# A helical minibinder for a Methylophilaceae chemotaxis protein

The target was a chemotaxis protein from Methylophilaceae, or possibly one domain of it. Its site was a largely helical surface, with aliphatic and aromatic side chains interspersed with polar and charged ones.

Target sequence: METKNLPLTEFQCLLDDLSIHSANHLIEAEADLMQTSFLLGEAIERLTTSFMQINYAIQSQHDAFEKLMQDQAVPTNNIQKFTEFRDQINTEINAVVTGLQFQDLTSQLLARTMKRLNGLRDVLSGLSSEDEHQPTESDHDAVATLLKKVNESLSLRSSALQAGMRQQVTQKHMGSGDIELF

Starting binder, 68 residues: LLKKALKIFKKVEKKQKLMSEIVEDKGLTPSQREYLDSVVLIVDSKMKKLLDIVEEIEDDDDDDDDDD

Backbone model:
Amino acid sequence: METKNLPLTEFQCLLDDLSIHSANHLIEAEADLMQTSFLLGEAIERLTTSFMQINYAIQSQHDAFEKLMQDQAVPTNNIQKFTEFRDQINTEINAVVTGLQFQDLTSQLLARTMKRLNGLRDVLSGLSSEDEHQPTESDHDAVATLLKKVNESLSLRSSALQAGMRQQVTQKHMGSGDIELF
Amino acid sequence: LLKKALKIFKKVEKKQKLMSEIVEDKGLTPSQREYLDSVVLIVDSKMKKLLDIVEEIEDDDDDDDDDD
């Protein structure tokens, strides 16, 4: 292709078509990530609730056992073993609930990825021509001017996206001092 | 996710069975045994509910876990 004779209109149409096709793929990727985030969050909530209900029921079993054994001179070894098994169950359930909260961090990363894809869609919109860009110069100078303006717009939008992603991550780490130990 | 949750569930199930064995020959009255058995049934119900939830989630996830 001759670089000095590249038609400006055909080049702008290529940029417009690239922007449209890329945006459509990004929209579908965002929808897939949103569905994934929803399904993951639902699974985490259902498992957490179910494990907590088991923990509560086992606590009630322990309380019932202790109450019945206080009225009888039951050997201390049997009471101690029963309590040790309850404590082991409680420890295992707390570990799995903590692990499910780590999956909540994965959901936060999915949400961050969705924001990045949405930001990329905005950056790619800078490939579209502005109505104020009319070719009034030779094809060589007009293409160079268009490429410079497109590059400046992409750089500005990309820098703004990157800054927004950093601020959001920093704010979340600074504000999340609520790690609960059970 | 599901494999780790099921592994922890199996550990909990084993320990619950050990707790039930400790209770077995304690000289409880029929009324005391009936009371304790009703609480154990609630534990078993909650454990069965977890297995049902795991199976529902596992059926949804298995479509994506095939390694070809």
């Amino acid at each position: 292709m001759e670089t000095k004779n590249l038609p400006l209109t055909e080049f702008q149409c290529l940029l417009d078509d690239l922007s449209i096709h890329s945006a459509n793929h990004l929209i579908e990727a965002e929808a897939d990530l949103m569905q994934t985030s929803f399904l993951l969050g639902e699974a985490i909530e259902r498992l957490t609730t179910s494990f907590m209900q088991i923990n509560y029921a086992i606590q009630s079993q322990h309380d019932a056992f202790e109450k019945l054994m206080q009225d009888q001179a039951v050997p201390t070894n049997n009471i101690q073993k029963f309590t040790e098994f309850r404590d082991q169950i409680n420890t295992e359930i707390n570990a799995v609930v903590t692990g499910l909260q780590f999956q909540d961090l994965t959901s936060q990363l999915l949400a961050r990825t969705m924001k990045r894809l949405n930001g990329l869609r905005d950056v790619l919109s800078g490939l579209s021509s502005e109505d104020e860009h009319q070719p009034t110069e030779s094809d060589h100078d007009a293409v160079a001017t268009l490429l410079k303006k497109v590059n400046e717009s992409l750089s500005l939008r990309s820098s703004a996206l990157q800054a927004g992603m950093r601020q959001q991550v920093t704010q979340k780490h600074m504000g999340s001092g609520d790690i609960e130990l059970f | 996710l599901l494999k780790k949750a099921l592994k922890i569930f199996k550990k909990v199930e084993k320990k619950q069975k050990l707790m039930s064995e400790i209770v077995e020959d304690k000289g409880l009255t029929p009324s005391q045994r009936e009371y304790l058995d009703s609480v154990v049934l609630i534990v078993d119900s909650k454990m069965k509910k977890l297995l049902d939830i795991v199976e529902e989630i596992e059926d949804d996830d298995d479509d994506d876990d095939d390694d070809d």

All structures and binding effects were computed rather than measured, and they may be mistaken. Each variant was made from the running best and compared with it, and its mutations were carried forward only where stated.

1. Lys49→Ala left predicted binding unchanged. The lysine, in the binder's second helix, only grazed target Ser50 and Gln53, and alanine still brushed Ser50. The long, charged side chain apparently contributed little.

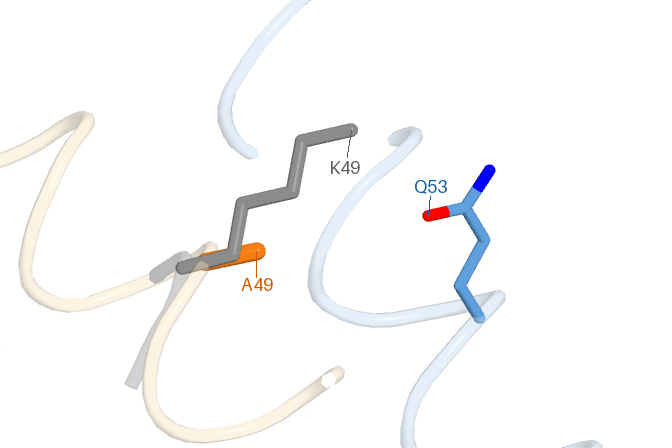
Lys49→Ala near target Gln53, with the old side chain gray, the new one orange and target residues blue. Each close-up shows one of several predicted models, with close polar atoms joined by dashes; the text follows the consensus of the predictions, so the two can differ.

2. Gln16→Tyr was disfavored by the calculation. From the first helix, the glutamine had formed a hydrogen bond with target Gln61. The variant could not be placed reliably on the target, so loss of that bond and crowding by the aromatic ring were only possible explanations.

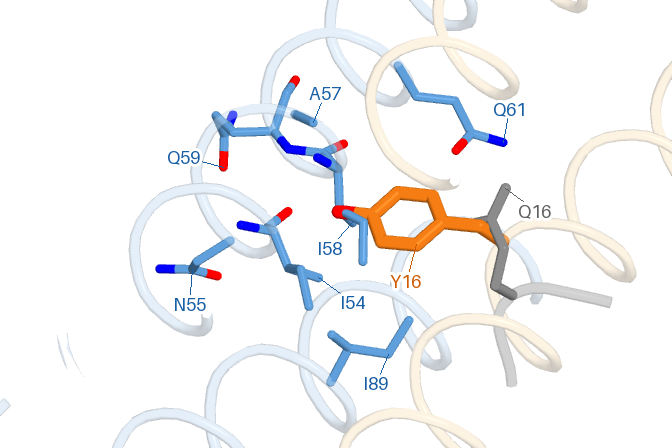
Gln16→Tyr laid onto the earlier design's pose, with target Ile54, Ala57, Ile58, Gln61 and Ile89.

3. Leu50→Phe was expected neither to help nor to hurt. In the second helix, leucine lay against target Ser50, Phe51 and Ile54. The ring kept these partners and reached target Leu47, while binder Phe9 gained contact with Phe51 and Ile54. The extra nonpolar contact brought no evident benefit.

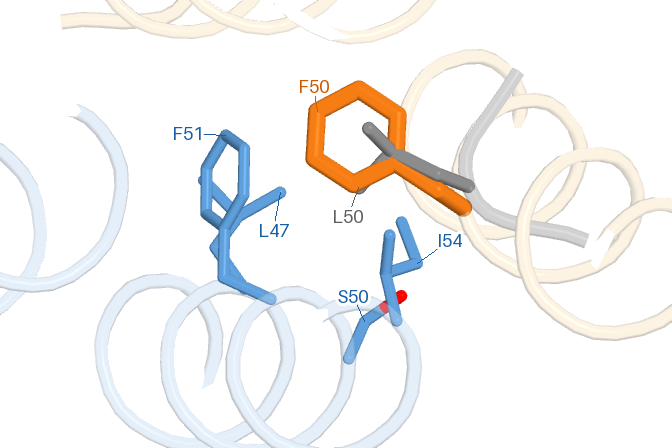
Leu50→Phe among target Leu47, Ser50, Phe51 and Ile54.

4. With Glu56→Arg, predicted binding was reduced. The glutamate, late in the second helix, had made a salt bridge with target Arg46. No dependable model of the new complex emerged, but reversing the charge plausibly turned attraction into repulsion.

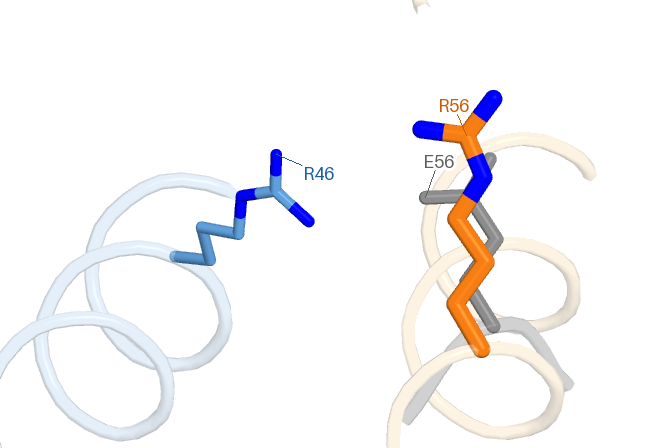
Glu56→Arg beside target Arg46.

5. Leu1→Met was strongly favored by the calculation and gave the new running best. At the binder's amino terminus, leucine had rested against target Leu100 and Gln103. Methionine kept Leu100 and exchanged Gln103 for Leu40 and Leu47, suggesting that its flexible, unbranched chain fitted this hydrophobic patch better. Elsewhere, binder Lys4 met target Phe182 and the backbone of binder Gly27 gained a hydrogen bond to target Gln72, while binder Val40 left target Gln61.

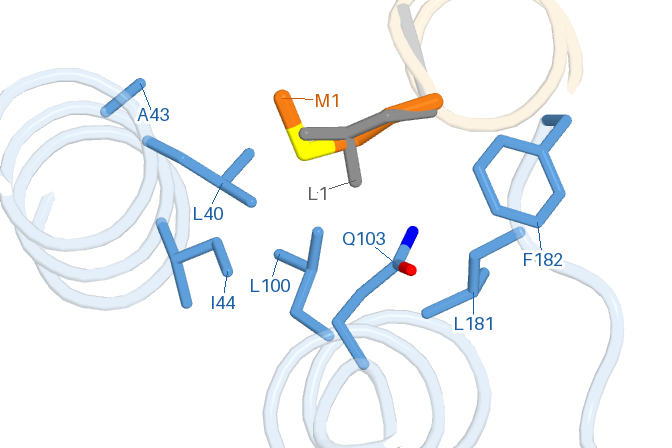
Leu1→Met with target Leu40, Leu100, Gln103 and Phe182.

6. For Lys4→Arg/Ile22→Thr/Gln32→Ile/Met47→Phe, the predicted effect was strongly negative. Binder Ile22 had nestled among target Phe65, Lys81, Phe82 and Phe85, and the smaller, polar threonine would offer those rings less surface. Isoleucine could not reproduce the hydrogen bond from binder Gln32 to target Gln72. Binder Lys4 had paired with target Glu180, and Met47 had touched target Ile54. The new placement was uncertain, and no single mutation could be blamed.

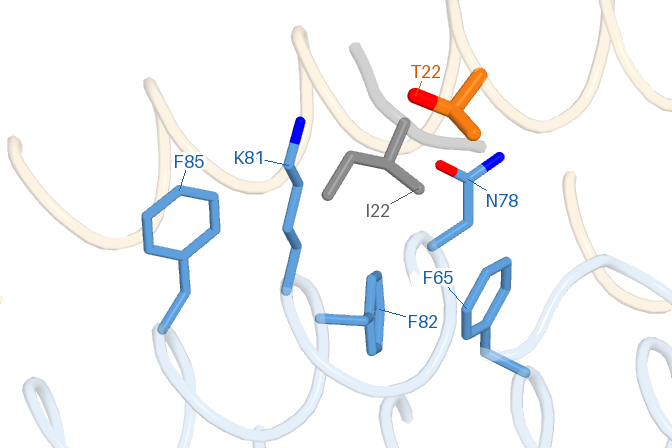
Ile22→Thr laid onto the earlier design's pose, with target Phe65, Lys81, Phe82 and Phe85.

7. The Met19→Gln variant was expected to be a much weaker binder. This first-helix methionine had lain against target Phe82, Phe85 and Arg86. Glutamine is similar in length, but its amide is costly to bury without hydrogen-bond partners. Polarity was therefore a likely cause, although no trustworthy bound structure was obtained.

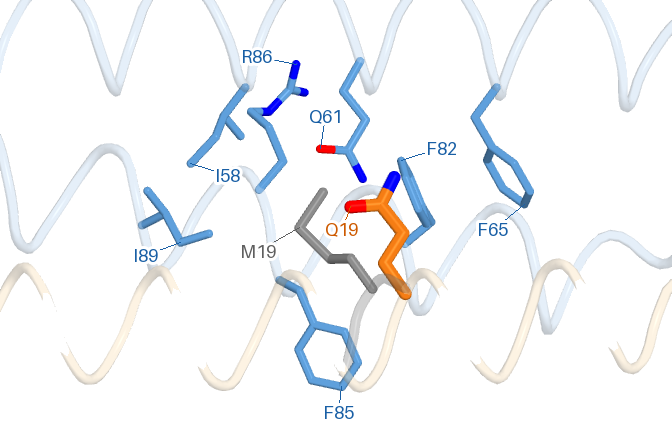
Met19→Gln laid onto the earlier design's pose, with target Phe65, Phe82, Phe85 and Arg86.

8. Lys26→Ser/Gln32→Glu/Lys46→Ala/Leu50→Asn greatly reduced predicted binding. In the binder's connecting loop, Ser26 kept target Met69 but lost Asn78. In the second helix, Glu32 lost the hydrogen bond to target Gln72, and Ala46 lost target Gln53. Binder Asn50 hydrogen-bonded to target Ser50 and touched Leu47, but left Phe51 and Ile54. The salt bridge from binder Glu56 to target Arg46 also vanished, so the penalty may have been cumulative.

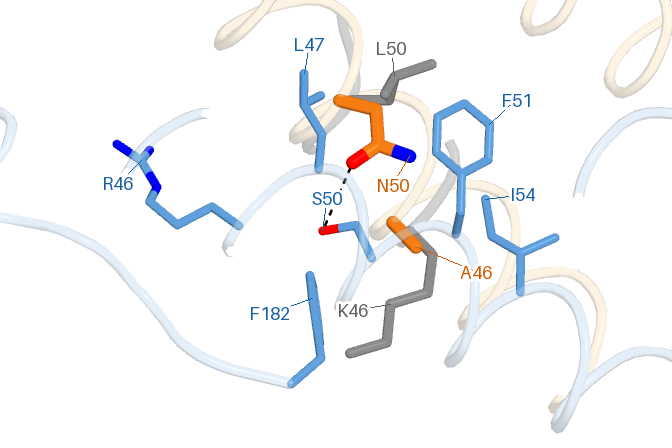
Leu50→Asn and Lys46→Ala, with the old binder laid onto the new pose, near target Leu47, Ser50, Phe51 and Ile54.

9. Phe9→Asn/Leu36→Val/Leu50→Ile was expected to hurt. Binder Phe9 had covered target Phe51 and Ile54, whereas asparagine found no lasting partner. Binder Leu36 had met target Ala64 and Leu68, but the shorter valine scarcely reached Leu68. Ile50 retained its predecessor's contacts as the binder shifted. Lost hydrophobic contact at binder positions 9 and 36 was a reasonable, though untested, explanation.

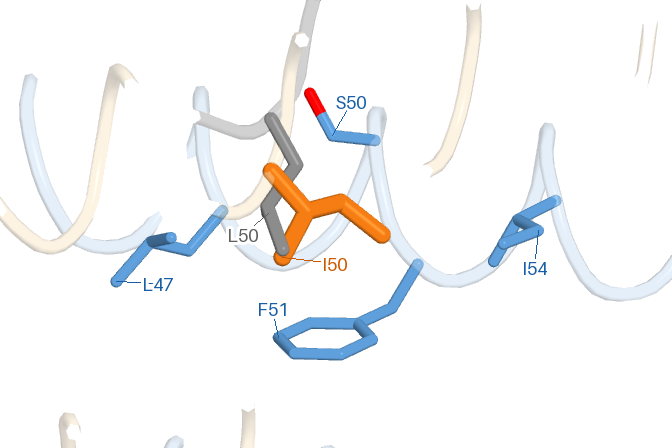
Leu50→Ile among target Leu47, Ser50, Phe51 and Ile54.

10. Met19→Glu/Tyr35→Phe/Ile57→Thr was strongly disfavored by the calculation. Binder Tyr35 had touched target Ala64, and Ile57 had met target Ala43 and Leu47; the new contacts could not be established. A charge where Met19 had faced target Phe82 and Phe85 was probably costly, in keeping with the glutamine result, although the other mutations may have contributed.

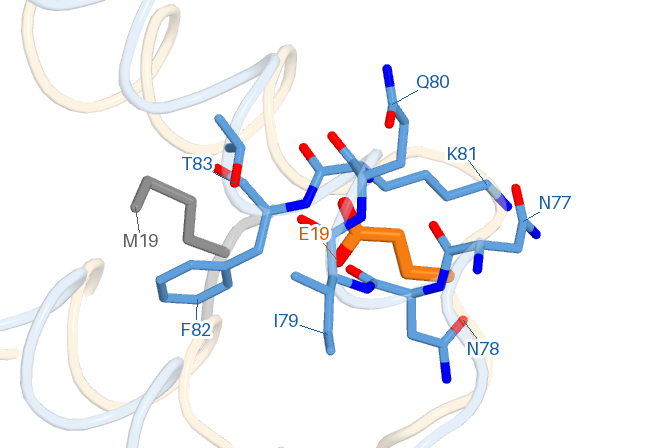
Met19→Glu laid onto the earlier design's pose, with target Asn78, Lys81 and Phe82.

11. With Lys4→Tyr/Val12→Asn/Tyr35→Leu, predicted binding was improved, and the variant became the running best. The binder shifted, and its position 4 exchanged target Glu180, Leu181 and Phe182 for Val96, a nonpolar partner suited to a ring. Binder Asn12 only skimmed target Ile89, where valine had engaged Ile89 and Ile93, and Leu35 stayed on target Ala64. Binder Met1 traded target Leu100 for Phe51 and Val96, and binder Lys7 gained a salt bridge with target Glu92. The benefit may have come from this rearrangement as a whole.

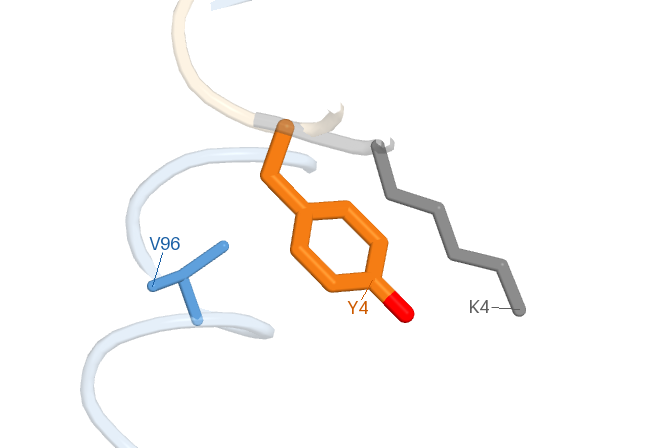
Lys4→Tyr, with the old binder laid onto the new pose, beside target Val96.

12. Lys15→Arg/Lys26→Ser/Val39→Thr/Leu50→Asn had a positive predicted effect, and all four mutations entered the running best. Binder Arg15 kept the lysine's hydrogen bond to target Gln61 and its contacts with Phe82, Phe85 and Arg86, and added Ile58. Binder Thr39, shaped like valine but bearing a hydroxyl, gained a hydrogen bond to Gln61, as did binder Gln16. Binder position 26 moved from target Gln72 and Ala73 to Met69. Asn50 bonded to target Ser50, this time retaining Phe51 and Ile54. Ser26 and Asn50 had also appeared in variant 8, so neither dictated the outcome alone.

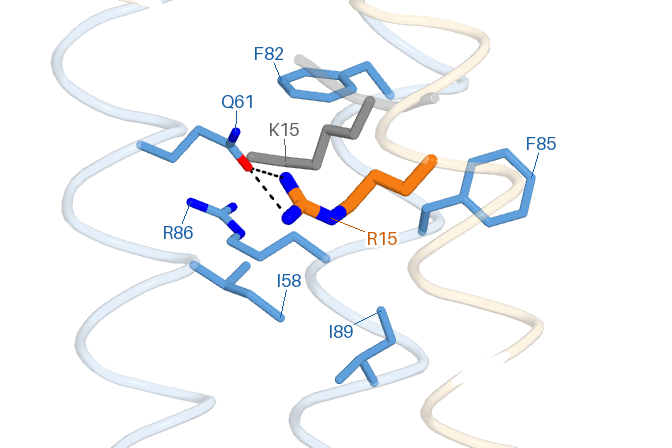
Lys15→Arg with target Ile58, Gln61, Phe82, Phe85 and Arg86.

13. Ala5→Gly/Gln16→Leu/Ile22→Leu/Asn50→Arg was expected to hurt greatly. It replaced the binder side chains that hydrogen-bonded to target Gln61 from position 16 and to target Ser50 from position 50, and reshaped one lying against target Phe65, Val74 and Asn78. Binder Ala5 had made only marginal contact with target Phe51, but glycine tends to destabilize helices. These possible causes could not be separated, and the bound geometry remained unresolved.

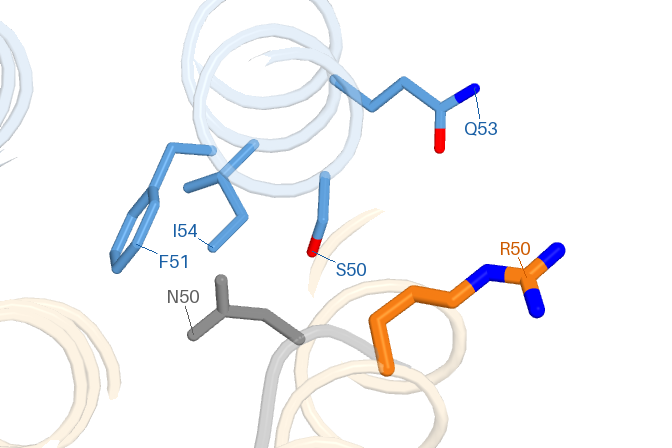
Asn50→Arg laid onto the earlier design's pose, with target Ser50, Phe51, Gln53 and Ile54.

14. After Lys11→Ala/Ile53→Phe/Ile57→Val/Asp60→Tyr, predicted binding was essentially unchanged. Binder Ala11 kept only target Ile89, giving up Phe85, a hydrogen bond to Gln88 and a salt bridge with Glu92. Binder Phe53 retained target Arg46 and Leu47, Val57 lost its hold on the target, and position 60 remained free. Binder Glu56 lost its salt bridge, while Val54 gained target Phe51. The contacts did not explain why these losses were tolerated.

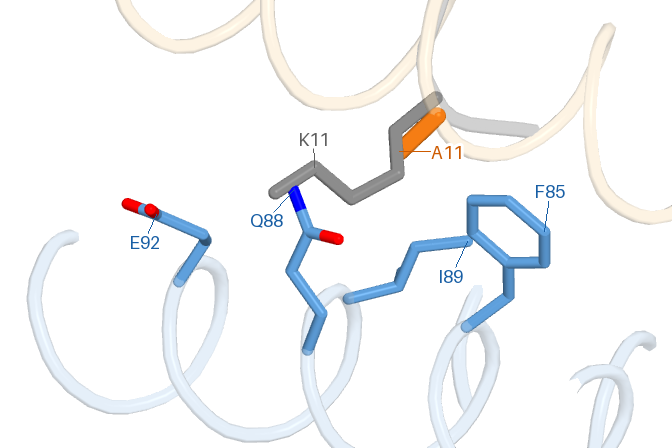
Lys11→Ala with target Phe85, Gln88, Ile89 and Glu92.

15. Asp61→Phe was neutral in the calculation. In the loop after the binder's second helix, neither side chain engaged the target consistently. Binder Lys11 lost contact with target Phe85 at no apparent cost.

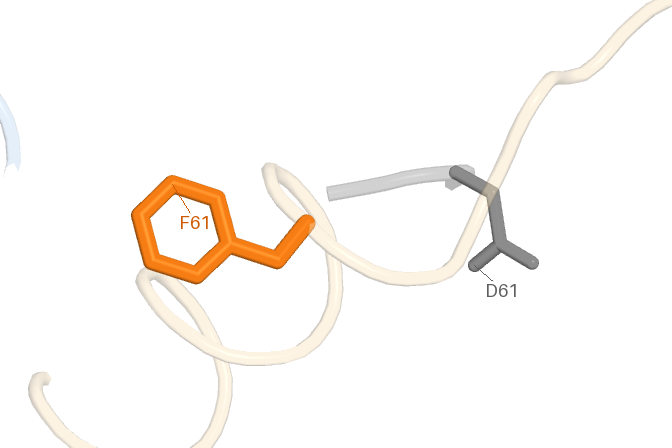
Asp61→Phe, with the old binder laid onto the new pose and no target residue close enough to draw.

16. Asp63→Leu made no appreciable difference to predicted binding. This position lay in a third helix within the binder's acidic tail, where leucine, like aspartate, had no persistent partner on the target.

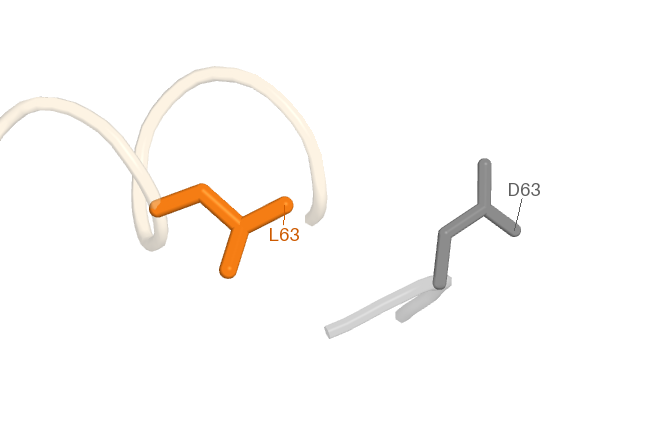
Asp63→Leu, with the old binder laid onto the new pose and no target residue within drawing range.

The overall best was variant 12, which was expected to be a much stronger binder than the starting design. It carried Leu1→Met/Lys4→Tyr/Val12→Asn/Lys15→Arg/Lys26→Ser/Tyr35→Leu/Val39→Thr/Leu50→Asn, and its interface was modelled with confidence.

Final binder: MLKYALKIFKKNEKRQKLMSEIVEDSGLTPSQRELLDSTVLIVDSKMKKNLDIVEEIEDDDDDDDDDD

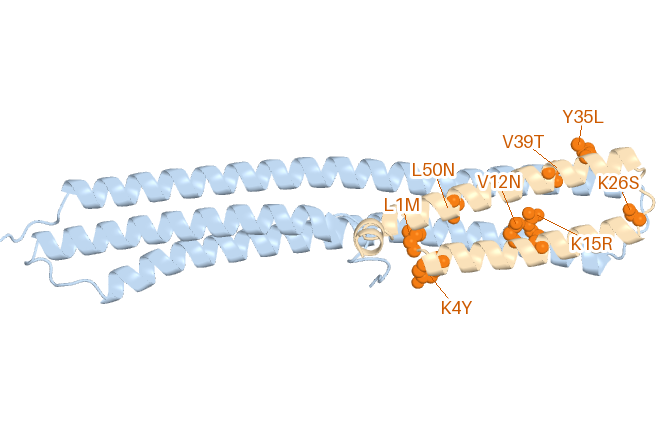
The final complex, with the target pale blue, the binder pale orange and side chains that differ from the start as orange spheres.

The predictions favored a binder that covered the target's hydrophobic surface while satisfying the polar groups within it. Single mutations gave the clearest preferences: methionine at binder position 1, finally against target Phe51, Val96 and Leu100; methionine at 19, by target Phe65 and Phe82; glutamine at 16, for target Gln61; and glutamate at 56, opposite target Arg46. Binder Tyr4 on target Val96, and Arg15 and Thr39 bonding to target Gln61, were favored only within combinations. Aliphatic Ile22 and Leu36 of the binder covered the region around target Phe65 and Leu68. Binder position 50 accepted leucine, phenylalanine or, in a suitable setting, asparagine, while positions 49, 61 and 63 were indifferent to the mutations tried. The predictions argued against a polar or charged side chain at binder position 19, a bulky ring at 16 and a positive charge at 56.